Student: Which surface does this minibinder cover on its target, a DUF98 domain-containing protein from Burkholderiales?

Target: METMPLDEGKLISHEYPLSLFQKILLTTDGSVTHLLALYAGEKISVHKIEQFIGQGDAPAEMQCAPDARLLHRKIMLVDSKRKHVYAESTFVFERFSQTIQTKLLETDTPIGTLWKQEKVEMYREIIDIRVEHCATVAEHFGLPADTQLLSRSYLLHQGGLPLGVITEKFPLASFHA

Starting binder: MTLREKLVRRAAEYYRAKRRRGLSDEAASALFLIKMRRGAEKFGVSSDEVRREWNSLSWRERREVARLAKEGAQ

Computed backbone of the complex, before any changes:
């Protein structure tokens, strides 16, 4: 089986054999970077896999102009010892403040840190939580192609408008303790 | 056409269009689910029925969506 959806209600009722920290990562409305730092006991950094701006034919679901610029990003959240979380995202670039736009292009600061520094208020709408196989992402972790991954996708809202869609994945074997 | 068949066809069209603009299949899948749940009433079904049907797609059906999306790019 390549994909198994997880029900958020069953996560809350402890019906899956997942650790508390795994459930927190899958359902949090807060900073994944901060949670990882607490777990790891050290600062979390960004390793960029891919980042670019595309333009034209933007999805209507993002409630932006069809020619809006979209920032596409694939990263790993890492510490000195291991790669913790794979994250990919697509943002409506114009909806970032100018300060955040500049820092995203010029630094490796995690976006959650930038939002915290700018005191950005947002709402995370969880779309999907699942266990899956994904050979490309498993490879980014340096793991076998058939590694089971936990995955969540969510739509970020800022000021009542979609800012971005984010997917975060980590190995099912991670974060037990 | 069943809800399931409709979802598969429309997902393939959606993925194809969004790949041309640099969206990953992951981003396209998430946005497609939002689109179809918001539009569920037009198909005479509930938002939860759309989610359940989409989540019940087999591995083969998910592969078929991906395959159809690639073929339309030719």
């Amino acid at each position: 089986m390549e994909t198994m959806p997880l029900d958020e209600g069953k996560l809350i009722s402890h019906e899956y054999p997942l650790s508390l920290f795994q459930k927190i990562l899958l359902t949090t409305d807060g900073s994944v970077t901060h949670l990882l730092a607490l777990y790891a006991g050290e600062k979390i950094s960004v390793h960029k896999i891919e980042q670019f701006i595309g333009q034209g034919d933007a999805p209507a679901e993002m409630q932006c102009a069809p020619d809006a610029r979209l920032l596409h990003r694939k990263i790993m959240l890492v510490d000195s010892k291991r790669k913790h979380v794979y994250a990919e995202s697509t943002f409506v670039f114009e909806r970032f403040s100018q300060t955040i736009q500049t820092k995203l292009l010029e630094t490796d600061t995690p976006i959650g840190t930038l939002w915290k520094q700018e005191k950005v208020e947002m709402y995370r709408e969880i779309i999907d939580i699942r266990v899956e196989h994904c050979a490309t992402v498993a490879e980014h972790f340096g793991l076998p192609a058939d590694t089971q991954l936990l995955s969540r996708s969510y739509l970020l809202h800022q000021g009542g408008l979609p800012l971005g869609v984010i997917t975060e994945k980590f190995p099912l074997a991670s974060f037990h303790a | 056409m069943t809800l399931r068949e409709k979802l598969v066809r429309r997902a393939a069209e959606y993925y194809r269009a969004k790949r041309r603009r640099g969206l990953s299949d992951e981003a396209a899948s998430a946005l497609f689910l939002i689109k179809m749940r918001r539009g569920a009433e037009k198909f005479g079904v509930s938002s939860d029925e759309v989610r359940r049907e989409w989540n019940s797609l087999s591995w083969r059906e998910r592969r078929e969506v991906a395959r159809l999306a690639k073929e339309g790019a030719q």

Tutor: It covers strands bearing the target's His72, Thr90, Ile127, Val165 and Lys169, plus the stretch from Gln55 to Met62. All structures and binding effects here are computed, not measured. Each round edits the parent, the best binder so far.

Student: Explain what L31H with W59R does to predicted binding.

Tutor: It greatly impairs it, leaving no reliable pose. In the parent's second helix, Leu31 nestles against the target's Pro59, Glu61, Met62 and Val165, while the binder's Trp59 hydrogen-bonds to target Glu2. Histidine may be too polar for that largely greasy patch, but either edit could be responsible.

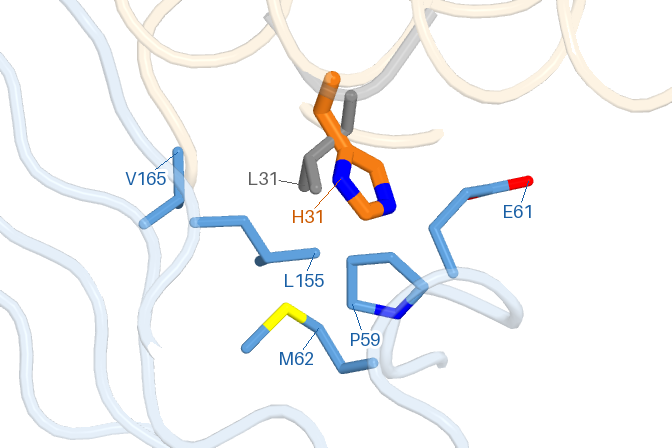
L31H overlaid on the parent's pose near Pro59, Met62 and Val165, with the old side chain gray, the new orange and target residues blue. These views use one predicted model apiece and draw its polar contacts as dashes; a bond that most other predictions lack is treated as absent in the text.

Student: What would you expect A27L to do?

Tutor: Probably nothing to binding. The binder's Ala27 grazes the target's Glu88, Thr90 and Val165. Leucine rests against Thr90, but contacts elsewhere are both gained and lost. The parent stays.

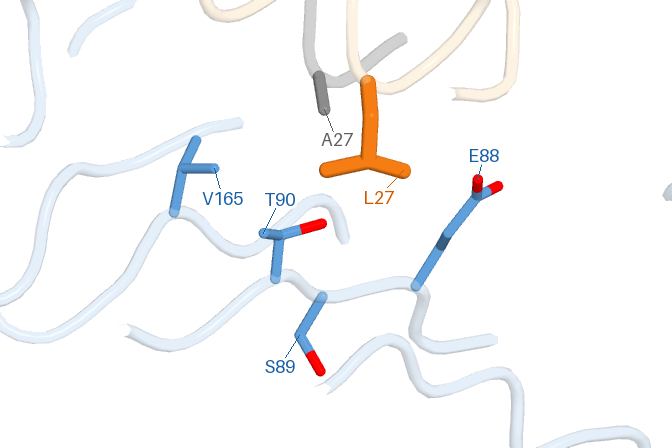
A27L beside the target's Glu88, Thr90 and Val165.

Student: Do E26P and K35E together favour binding?

Tutor: They strongly disfavour it in the prediction, and no trustworthy pose emerges. The parent's Glu26 forms a salt bridge with target Lys169, and its Lys35 lies against target Glu61. Proline might disturb the second helix, or Glu35 might repel Glu61.

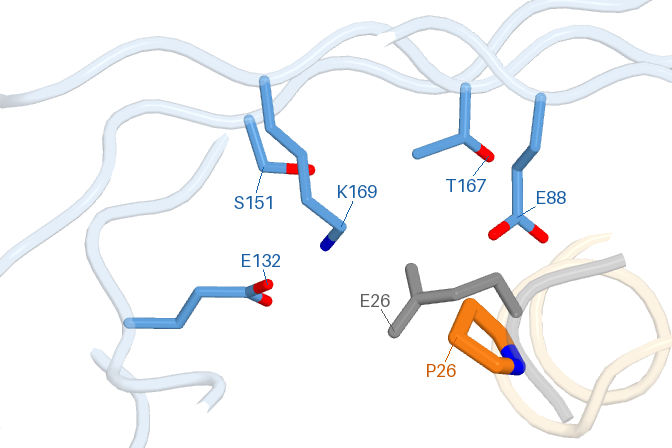
E26P overlaid on the parent's pose near Thr167 and Lys169.

Student: Should I order L31N? Is it predicted to bind better or worse?

Tutor: Much worse, with no dependable pose. Asparagine is near leucine's size but polar, so the target's Pro59, Met62 and Val165 apparently need a hydrophobic partner.

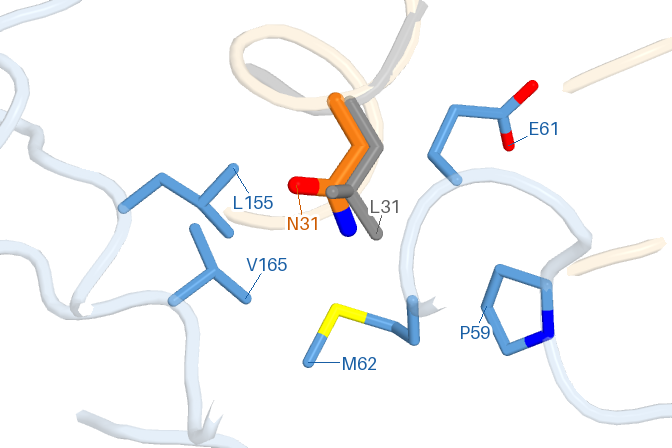
L31N overlaid on the parent's pose near Pro59, Met62 and Val165.

Student: Is A17K an improvement or a regression?

Tutor: Neither; it is predicted to perform on par. Ala17, in the binder's first helix, only brushes target Asp57, and lysine finds no lasting partner despite its opposite charge. The parent stays.

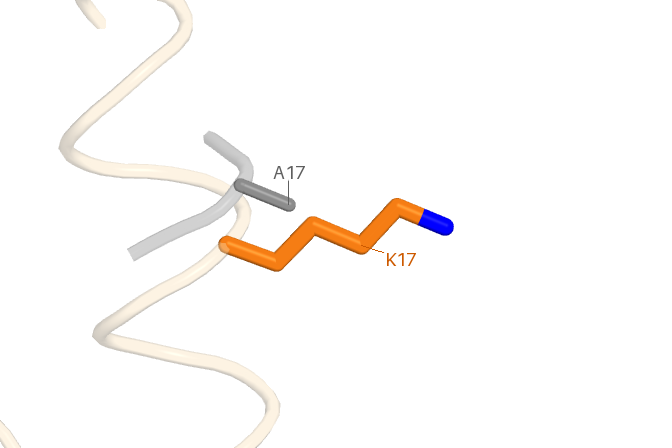
A17K, with no target residue close enough to draw.

Student: What does A27V with L31I do?

Tutor: It severely impairs predicted binding, and the placement becomes uncertain. Both new side chains are hydrophobic but branch close to the backbone, which may strain the helix or spoil the fit around target Val165. I can't separate their effects.

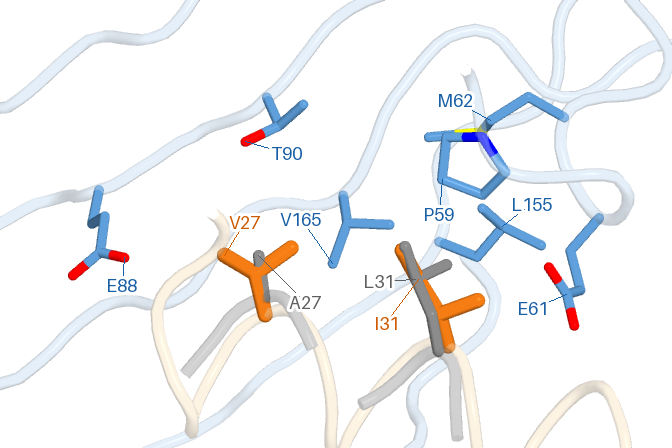
A27V and L31I near the target's Met62, Thr90 and Val165.

Student: What do you expect from A17E with E26S?

Tutor: Probably stronger binding, so this becomes the parent. The binder's Glu17 makes no steady contact. Ser26 still touches target Thr167 and replaces the salt bridge to Lys169 with a hydrogen bond, while removing a negative charge near target Glu132. That may help, though neither edit is tested alone.

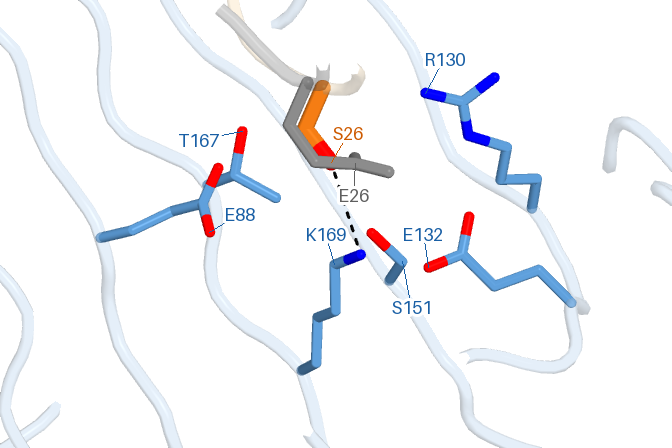
E26S near the target's Glu132, Thr167 and Lys169.

Student: Comment on L23Q with S26Q.

Tutor: The pair heavily disfavours predicted binding and yields no credible pose. The binder's loop residue Leu23 had rested on target Pro59. Glutamine could weaken that nonpolar contact, or be too long for Ser26's place beside target Lys169.

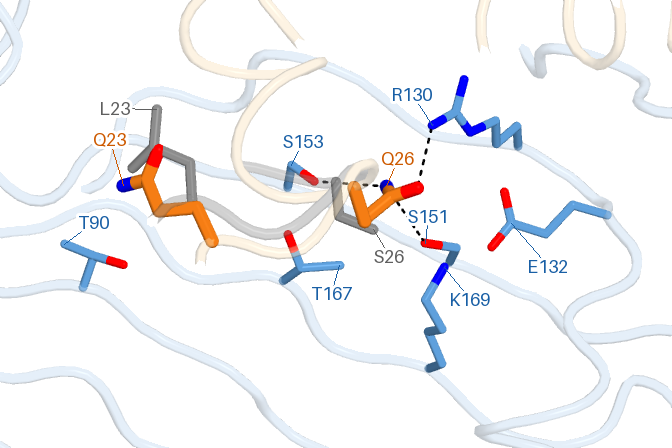
L23Q and S26Q near the target's Thr90, Thr167 and Lys169.

Student: Would R21N bind better or worse?

Tutor: Better; predicted binding improves, and the edit is kept. The parent's Arg21, late in the first helix, only leans on target Asp57. Asparagine tucks against the target's Gly54, Gln55, Gly56 and Leu70, hydrogen-bonding to His72 and the Gly56 backbone. A short amide, able to donate and accept, seems to suit this nook. The binder's Lys18 also gains a hydrogen bond to the Asp57 backbone.

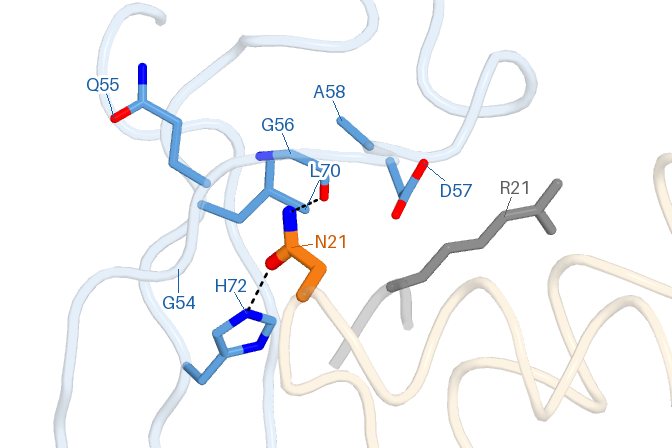
R21N among the target's Gly54, Gly56, Leu70 and His72.

Student: Is E17F with N21S an improvement or a regression?

Tutor: A large predicted regression. Phe17 lies against the target's Asp57 and Pro59, but Ser21, perhaps too short, loses asparagine's hydrogen bonds. The binder's Lys18 and Leu23 lose contacts too. Either edit may contribute.

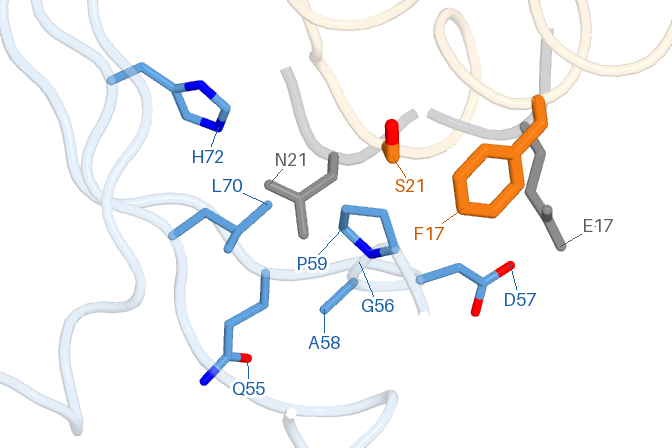
E17F and N21S near the target's Asp57, Pro59 and His72.

Student: Explain the effect of I34W with K35N.

Tutor: It sharply impairs modelled binding. In the second helix, Trp34 keeps isoleucine's contacts with the target's Glu61, Ile127 and Leu155 and adds a hydrogen bond to Glu125. Asn35 still touches Glu61, but without lysine's charge. The binder's Leu31 loses Glu61, so added bulk or lost charge may unsettle the helix.

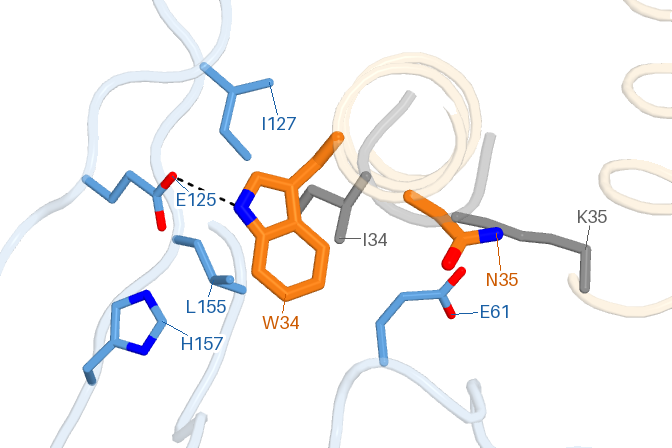
I34W and K35N near the target's Glu61, Glu125 and Ile127.

Student: What would you expect of S26D?

Tutor: Probably no change in binding, so Ser26 stays. Aspartate forms a salt bridge with target Lys169 but sits near the target's acidic Glu88 and Glu132. Attraction and repulsion may cancel.

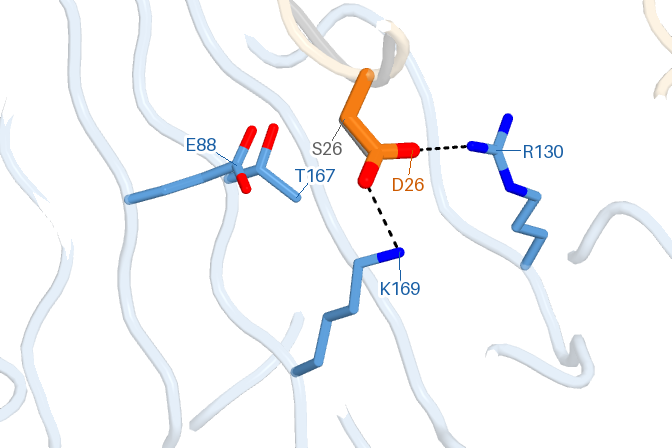
S26D near the target's Glu88, Thr167 and Lys169.

Student: Does G22L favour or disfavour binding?

Tutor: It strongly disfavours it, by prediction. The binder's Gly22 skims the target's Phe52 and His72. Leucine reaches Phe52, but the binder's Asn21 loses a hydrogen bond to His72, and Leu23 loses contact with it. The loop may need glycine's small size or backbone freedom.

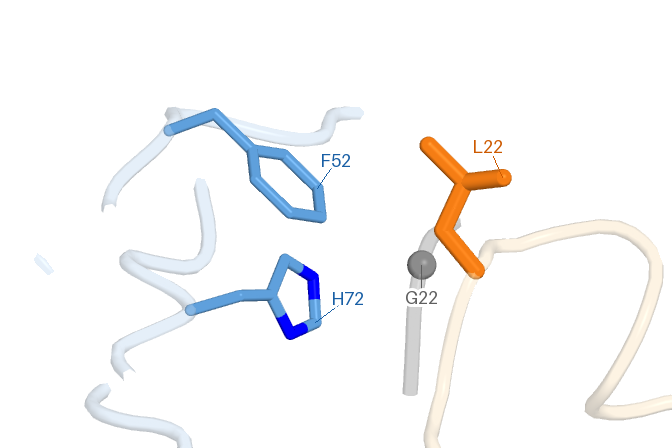
G22L beside the target's Phe52 and His72.

Student: Is N21E with W59R worth ordering?

Tutor: Predicted binding drops steeply, with no settled pose. Glutamate cannot donate hydrogen bonds as Asn21 does, and brings negative charge near target Asp57. Arginine replaces a ring that, in this parent, rests on the target's Thr3 and His133. Their shares are unknown.

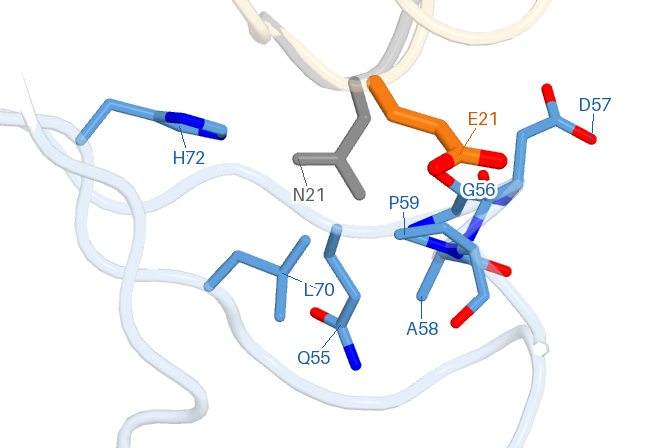
N21E overlaid on the parent's pose near Gly56, Asp57 and His72.

Student: Is L23D an improvement or a regression?

Tutor: A major predicted regression, without a convincing pose. The binder's Leu23 sits among the target's Pro59, His72 and Thr90, where burying a charge is probably costly.

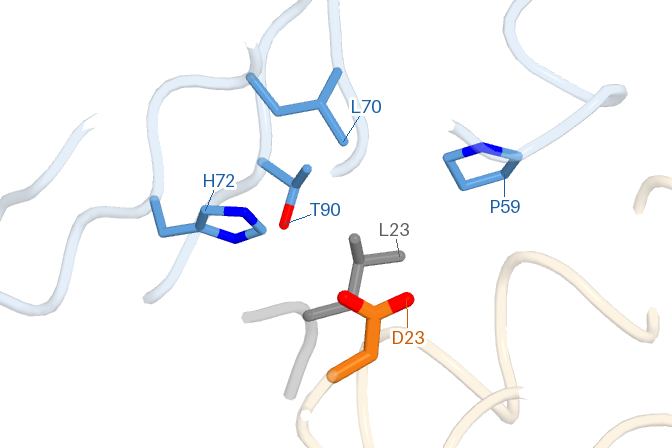
L23D near the target's Pro59, His72 and Thr90.

Student: What does L23Q with R62V do?

Tutor: It greatly impairs predicted binding. Gln23 hardly reaches the target's Pro59 and His72, and the binder's Asn21 loses a hydrogen bond to His72. Val62, in the fourth helix, gives up arginine's contact with target Arg130, along with their like-charge pairing. Given L23D, I suspect losing leucine, though Val62 may contribute.

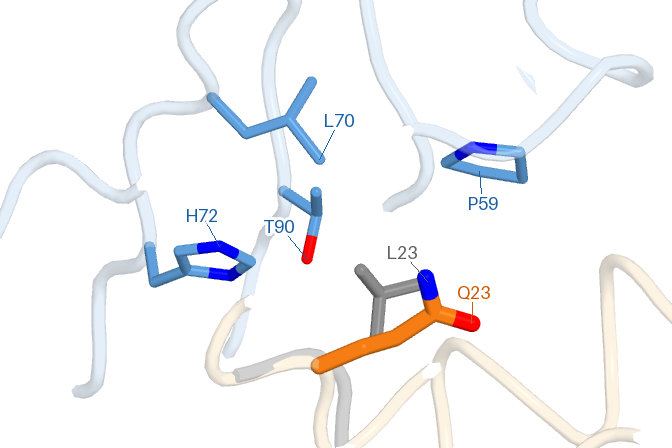
L23Q near the target's Pro59, His72 and Thr90.

Student: What do you expect K35I to do?

Tutor: Probably weaken binding a great deal. Isoleucine still touches target Glu61, but the binder's Leu31 and Ile34 no longer do. Lysine's positive charge may help hold that glutamate, although no salt bridge is modelled.

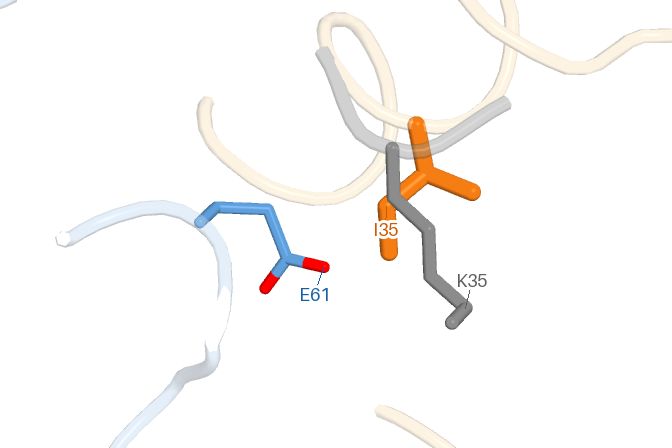
K35I beside the target's Glu61.

Student: Comment on whether E17W favours binding.

Tutor: It is predicted to disfavour it strongly. The parent's Glu17 touches target Asp57 despite their like charges. Tryptophan hydrogen-bonds to Asp57 and spreads over Ala58 and Pro59, but the binder's Lys18 loses its hold on Asp57 and Pro59, and Asn21 loses Gly54. The ring seems to displace more useful contacts.

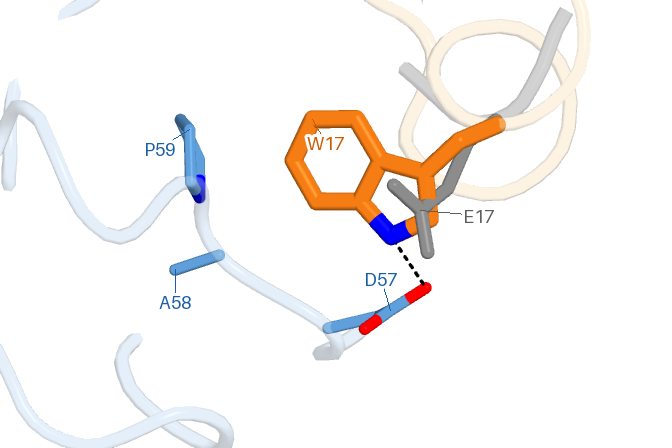
E17W against the target's Asp57, Ala58 and Pro59.

Student: Which design is best overall, and what does this target want?

Tutor: The one carrying A17E, R21N and E26S, predicted to bind far better than the start.

Final binder: MTLREKLVRRAAEYYREKRRNGLSDSAASALFLIKMRRGAEKFGVSSDEVRREWNSLSWRERREVARLAKEGAQ

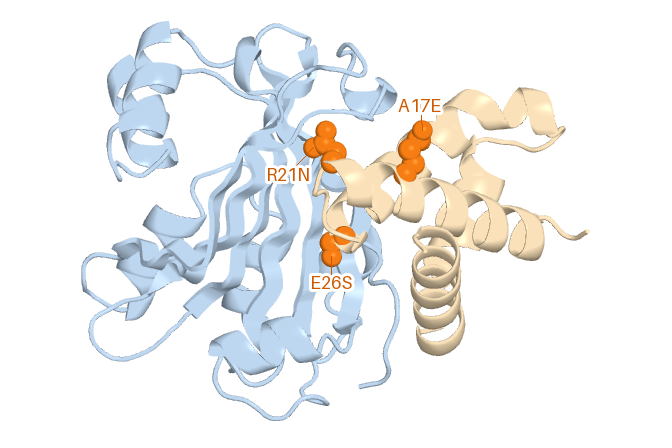
The final complex, target pale blue and binder pale orange, with side chains that differ from the start as orange spheres.

Tutor: The predictions favour leucines at binder positions 23 and 31, flanking target Pro59; asparagine at 21, bonding to the target's Gly56 and His72; glycine at 22; and lysine at 35, beside target Glu61. At 26, serine and aspartate serve equally well against target Lys169. The binder's Ile34 covers the target's Ile127 and Leu155, though its importance is never isolated.

They argue against polar replacements for those leucines, and against bulk at 22 or a large ring at 17, where new contacts come at their neighbours' expense.